The target is an SH3 domain-containing protein from Flavonifractor, and the sequence used here may be only one domain of it. SH3 domains are small folds built mostly of beta strands. The binder is a nanobody, a single antibody domain that reaches its target mainly through three loops, CDR1, CDR2 and CDR3. Every structure and every verdict on binding below came from computation; nothing was tested at the bench. Both chains are numbered sequentially from the first residue shown.

Target sequence: MEGNPGRAPRLVGVVVNCLDLTIRKSPGNEAEVTGHLSVLTEVLVDMDKSTEDFYRVLARNGIAGFCPKKYVAIRR

Starting nanobody: DVQLVESGGGLVQPGGSLRLSCAASESGFSSYHMAWYRQGPGEQRELVAVIYNNGNTHYADSVKGRFTISRDNAKNMVYLLMSNLRPEDTAVYYCNRSPSAPWGQGTQVTVSS

The site on the target is largely greasy. Strand residues V14, L40 and A73 and loop residues V16, C18, L19 and V39 supply nonpolar surface, S38 and N17 add polar groups, and charge comes from E42, R75 and R76. In the starting model, the binder's H33 and P99 packed on L40, its V50 on V39 and L40, and its framework residue L47 on L19 and V39. Y52 packed on V16 and V39 and hydrogen-bonded to the backbone of N17, while H58 packed on N17 and L19. In CDR3, R97 formed a salt bridge with E42, although it also sat near the like-charged R75, and S98 hydrogen-bonded to the backbone of L40.

The first design carried S31I+P99A. The model suggested that this pair left affinity for the target lower than before, so the starting nanobody remained the parent sequence. S31, in CDR1, had no steady contact with the target, whereas P99, in CDR3, packed on L40 and T41. The variant's complex was not predicted with confidence, so its contacts could not be read. Alanine offers less nonpolar surface than proline, which may have mattered, but the pairing leaves the cause open.

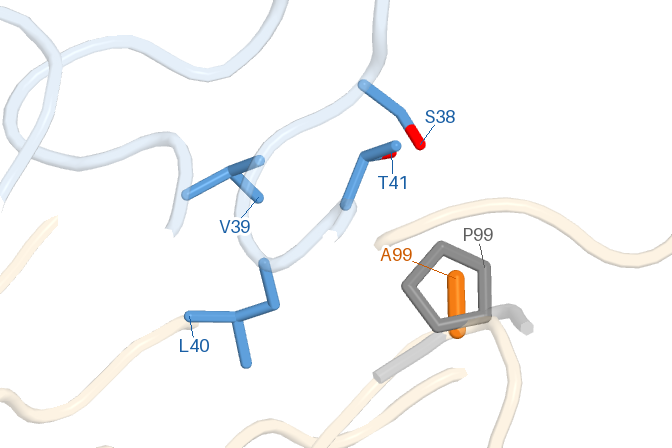
The P99A mutation, with the old side chain in gray, the new one in orange and target residues S38, V39, L40 and T41 in blue. Dashes in these pictures mark polar contacts in a single prediction; the discussion ignores those that don't recur across predictions.

Next came M34I+Y59D. With both in place, the binder plausibly bound the target better, by the model's estimate, and the pair was carried forward. Residue 34 lies in CDR1 and grazed the target's L40 both as methionine and as isoleucine. Residue 59, at the end of CDR2, kept a similarly light contact with L19. These nearly unchanged contacts do not explain the gain, nor show which mutation supplied it.

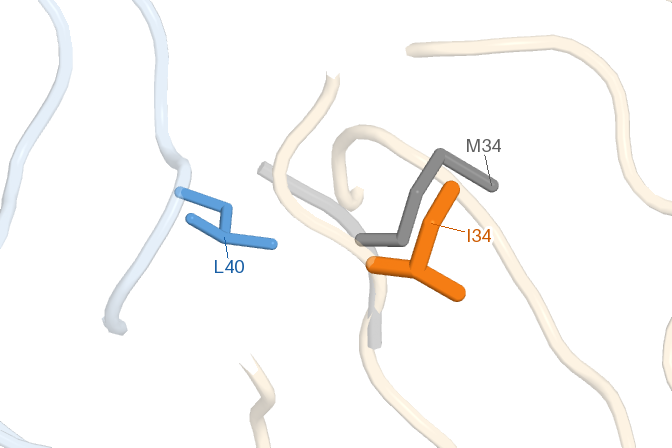
The M34I mutation beside target residue L40.

H58L then changed a CDR2 residue. In silico, the variant's affinity declined greatly relative to the parent sequence, which was kept. H58 had packed on the target's C18 and L19; with leucine there, no reliable complex was predicted. Leucine is nonpolar, as much of the site is, but it lacks histidine's aromatic ring and polar nitrogens, and their loss probably hurt.

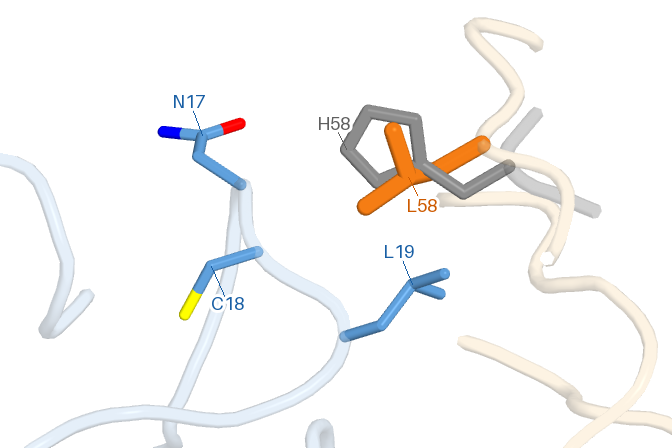
The H58L mutation near target residues N17, C18 and L19.

The following design combined two CDR3 mutations, S98T+S100G. Its predicted affinity was flagged as far down, and the parent sequence stood. The side chain of S98 had hydrogen-bonded to the backbone of L40, while S100 only brushed R60. Neither contact could be traced in the variant, whose pose was uncertain. Threonine keeps serine's hydroxyl but is bulkier, so crowding is a possible reason, though the change at S100 may have contributed.

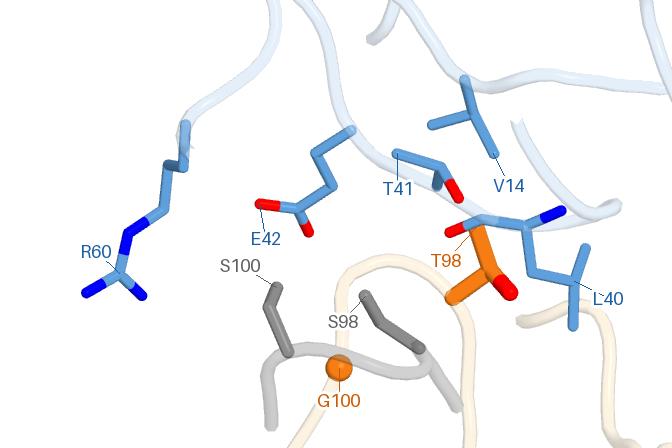
The S98T and S100G mutations, with the variant laid onto the earlier design's pose, near target residues V14, L40, T41, E42 and R60.

N96L+S98K altered the same loop. This variant should bind the target much less tightly than the parent sequence, according to the prediction, and it was set aside. N96 had touched L40 lightly, and S98 had again supplied the hydrogen bond to that residue's backbone. No dependable pose emerged to show what replaced them. Lysine is long and charged where serine was small and neutral, a likely poor match, but the effect of N96L cannot be separated from it.

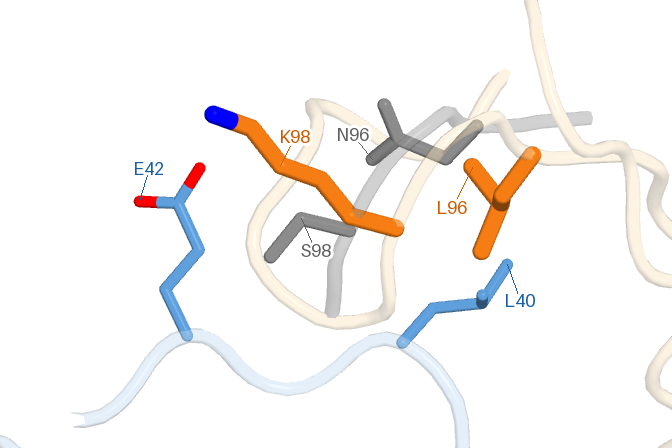
The S98K and N96L mutations near target residues L40 and E42.

I34D was a single mutation in CDR1. Judged against the parent sequence, it was predicted to confer severely diminished binding, and isoleucine was retained. I34 had made only slight contact with the target's L40, and the model of the variant was too uncertain to show where the aspartate went. The probable reason is charge: a negative side chain gains little beside a leucine.

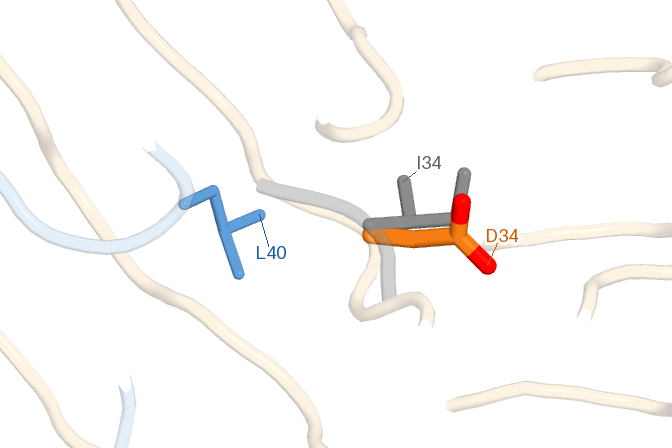
The I34D mutation, with the variant laid onto the earlier design's pose, near target residue L40.

Y52S+D59L changed two positions in CDR2. The model suggested that the pair left affinity for the target far lower than before, and the parent sequence did not change. Y52 had packed on V16 and V39, with its side chain hydrogen-bonded to the backbone of N17; D59 had merely grazed L19. The variant gave no clear pose. Serine is too small to replace tyrosine's packing surface, which may account for much of the loss, although D59L was present too.

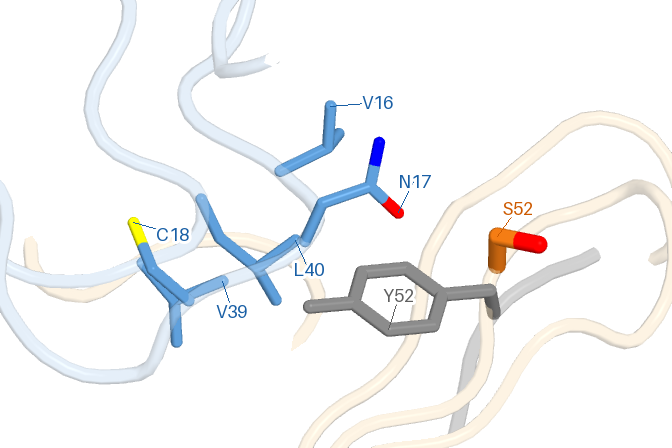
The Y52S mutation near target residues V16, N17, C18, V39 and L40.

Y52I was then made alone. With it in place, the binder plausibly bound the target better, again by prediction, and it became part of the parent sequence. The pose shifted. Instead of meeting V16, V39 and N17, residue 52 now packed on V14 and R75. H33 gained packing on V14 and E42 and a hydrogen bond to E42, while H58 left L19, S98 lost its hydrogen bond to L40 and P99 no longer packed on L40. The nonpolar match between isoleucine and V14 probably helped the new arrangement.

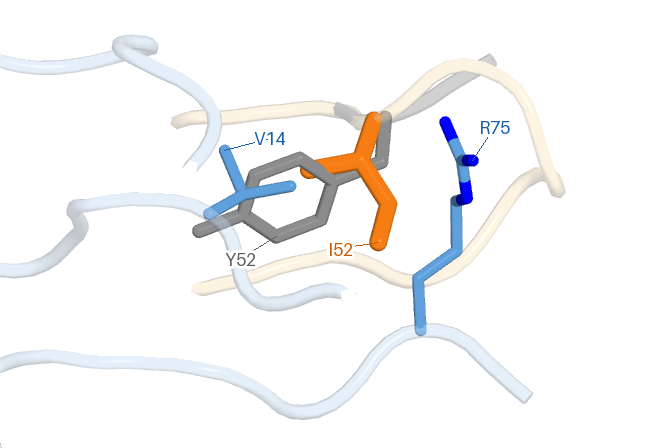
The Y52I mutation, with the old binder laid onto the new pose, near target residues V14 and R75.

I34V revisited CDR1 in this shifted pose. In silico, the variant's affinity was on par with that of the parent sequence, so isoleucine stayed. Both side chains touched L40 lightly. Valine is slightly smaller but equally nonpolar and branched, which likely explains why the swap mattered so little.

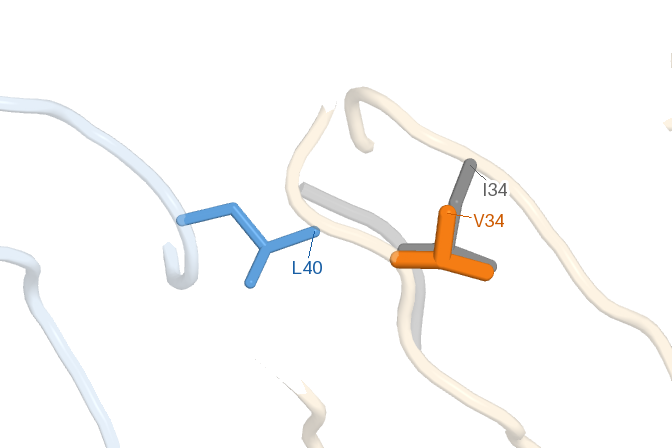
The I34V mutation beside target residue L40.

D59P+P99A came next, and its predicted affinity was flagged as up; both mutations were carried forward. Residue 59 touched N17 only lightly before and after. P99 had packed on S38 and V39 in the shifted pose, and A99 kept just a faint contact with them. Elsewhere, V50 gained packing on V16, a nonpolar pairing that may have helped. P99A had also appeared in the first design, in a different pose and with a different partner, so neither result isolates its effect.

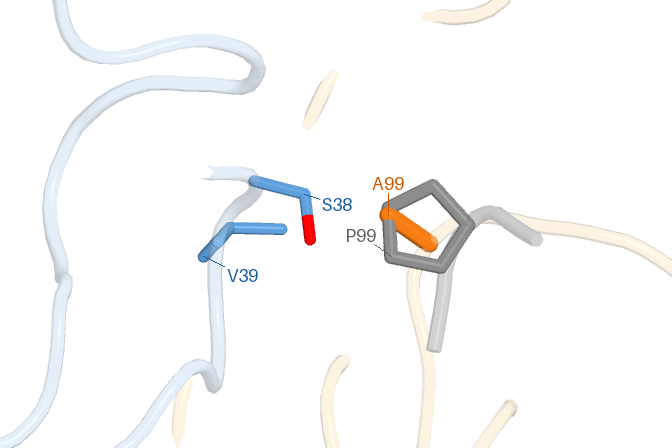
The P99A mutation near target residues S38 and V39.

I52F put an aromatic ring at the CDR2 position that had become isoleucine. The variant should bind the target far less tightly than the parent sequence, the model indicated, and isoleucine was kept. I52 had packed on V14, whereas F52 packed on V14, V16, A73 and R75. The wider contact does not explain the loss. Phenylalanine's bulk may carry a cost that a list of neighbors does not show.

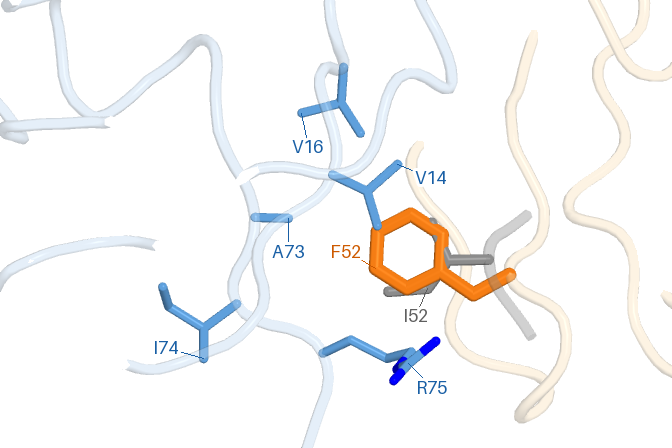
The I52F mutation near target residues V14, V16, A73, I74 and R75.

H58Y tested a second aromatic residue at position 58. Judged against the parent sequence, it was predicted to confer no change in binding, and histidine was retained. Since the shift in pose, H58 had packed on V16 and A73, and Y58 did the same, although V50 lost its packing on V16. Tyrosine, like histidine, joins an aromatic ring to a polar group, which probably makes it an adequate substitute.

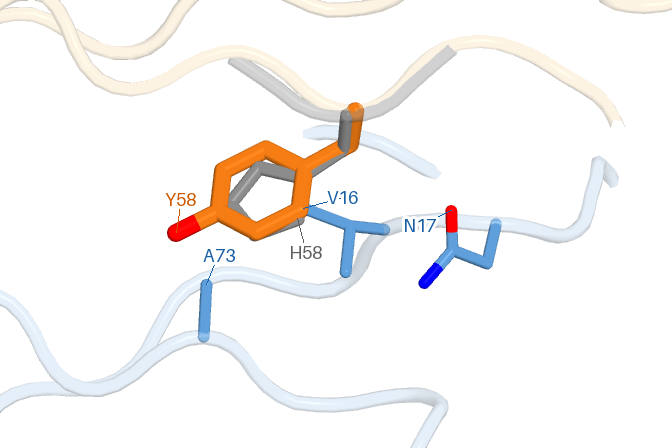
The H58Y mutation near target residues V16, N17 and A73.

I34P placed proline in CDR1. The model suggested that it left affinity for the target lower than before, and the parent sequence was unchanged. The light touch of I34 on L40 disappeared, and P34 had no steady contact of its own. Proline is nonpolar too, but its rigid ring restricts the backbone, which may be why it did not stand in for isoleucine.

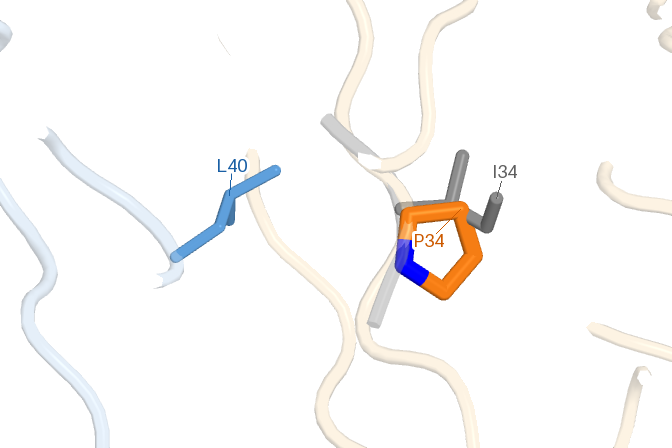
The I34P mutation beside target residue L40.

A35R+V50L changed two residues facing L40. With both in place, the binder plausibly bound the target much worse, by prediction, so neither was kept. A35 had packed on L40, and V50 on V16 and L40; the variant's own contacts could not be modelled reliably. Arginine is large and charged where alanine was small and nonpolar, a likely source of trouble, but V50L may have added to it.

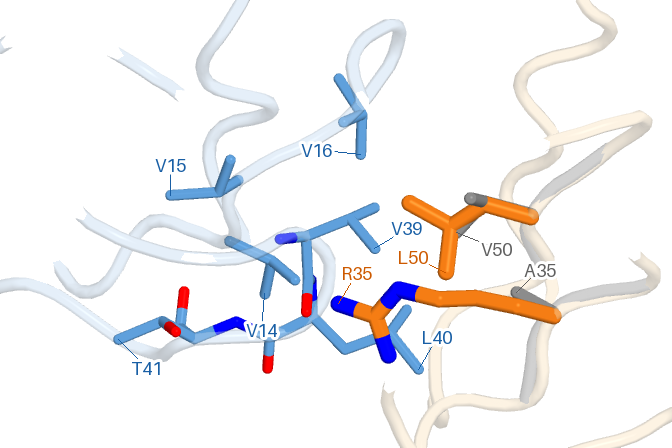
The V50L and A35R mutations, with the variant laid onto the earlier design's pose, near target residues V14, V15, V16, V39, L40 and T41.

I52F+H58V paired a mutation already seen alone with a new one. In silico, the variant's affinity declined greatly relative to the parent sequence, which was retained. I52 had packed on V14, and H58 on V16 and A73, but no trustworthy pose showed their replacements. Because I52F alone had been predicted to be about as damaging, the effect of H58V remains hidden. Valine does lack the aromatic ring shared by histidine and tyrosine.

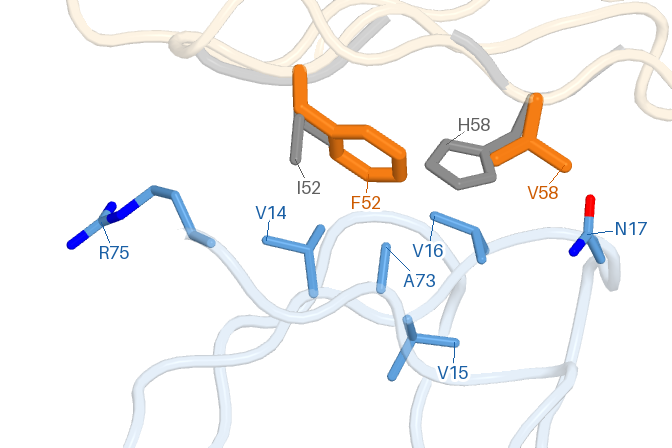
The I52F and H58V mutations, with the variant laid onto the earlier design's pose, near target residues V14, V15, V16, N17, A73 and R75.

P59G+S98F joined a CDR2 mutation to one in CDR3. Its predicted affinity was flagged as far down, and the parent sequence was kept. P59 had only grazed N17, and S98 had only grazed L40; the variant's pose was unclear. Phenylalanine is much larger than serine and may have crowded the loop, but P59G could also have contributed.

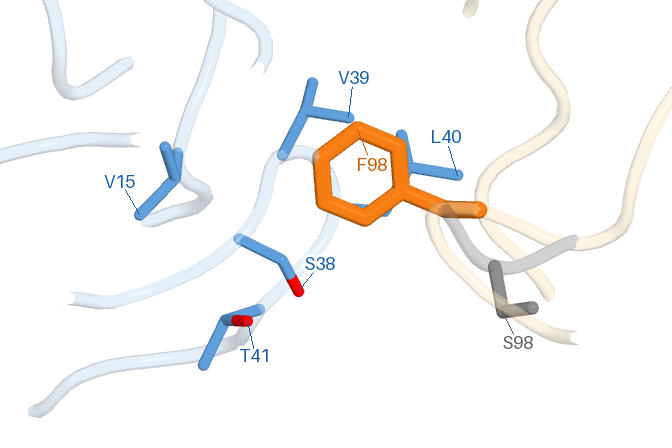
The S98F mutation, with the variant laid onto the earlier design's pose, near target residues V15, S38, V39, L40 and T41.

V50I+A99G made two modest changes in size. The variant should bind the target less tightly than the parent sequence, according to the model, and it was not adopted. I50 kept the packing on V16 and L40 and added V39, while G99 retained a light touch on V39 but lost S38. A35 also stopped packing on L40. That lost nonpolar contact may have outweighed the one gained, though the pair does not show which mutation was responsible.

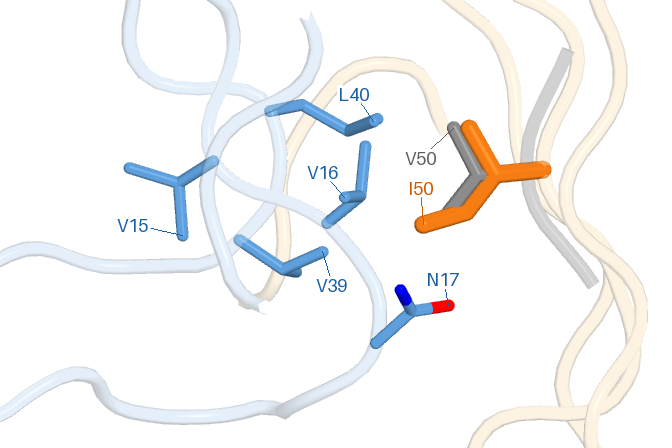
The V50I mutation near target residues V15, V16, N17, V39 and L40.

I34V+R97Y combined a familiar CDR1 mutation with a new one in CDR3. Judged against the parent sequence, it was predicted to confer no change in binding, and the parent sequence stood. V34 and Y97 each touched L40 lightly, as I34 and R97 had. R97 no longer held the salt bridge to E42 seen at the start, which probably explains why losing its charge cost so little.

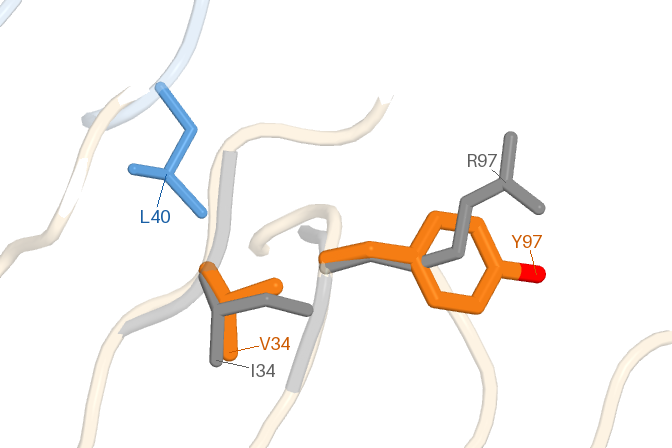
The I34V and R97Y mutations near target residue L40.

The best design overall was therefore the parent sequence set by D59P+P99A. It differs from the starting nanobody by M34I, Y52I, Y59P and P99A, and its affinity was predicted to be far higher.

Best design: DVQLVESGGGLVQPGGSLRLSCAASESGFSSYHIAWYRQGPGEQRELVAVIINNGNTHPADSVKGRFTISRDNAKNMVYLLMSNLRPEDTAVYYCNRSASAPWGQGTQVTVSS

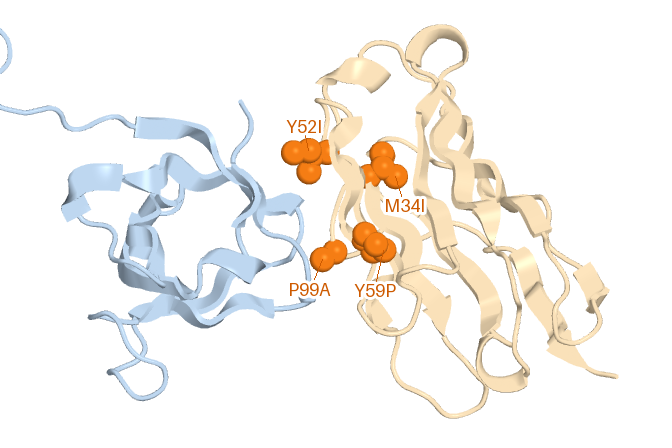
The whole complex, with the target in pale blue, the binder in pale orange and the side chains that differ from the start as orange spheres.

In this model, H33 carries much of the interface, packing on V14, L40 and E42 and hydrogen-bonding to E42. A35 packs on L40, V50 on V16 and L40, and I52 on V14. The framework residues Y37 and L47 cover L19 and V39, with L47 also reaching N17 and C18. H58 packs on V16 and A73, and N54 on R75.

The predictions favor a binder that lays compact nonpolar side chains over the target's greasy surface and places a polar partner near E42. Position 33 suits histidine in that role, though no alternative was tried. Position 34 favors a branched aliphatic residue: isoleucine and valine were equivalent, proline was worse and aspartate far worse. Position 52 favors isoleucine; phenylalanine was costly despite its broader contacts, a reminder that more contact need not mean better predicted binding. Position 58 favors an aromatic residue with a polar group, since histidine and tyrosine were equivalent and leucine, tried in the earlier pose, was far worse.

Other lessons are less certain because mutations came in pairs. Small residues look safest at 35 and 98: arginine at 35 and threonine, lysine or phenylalanine at 98 all appeared in variants predicted to be far worse. Valine is the prudent choice at 50. At 59, proline appeared in the best design, but its own contribution is unknown, and alanine at 99 fared differently in different settings. Position 97 seems tolerant in the shifted pose. What to avoid, on this evidence, is charge beside L40, bulk at position 52 and the loss of the ring at position 58.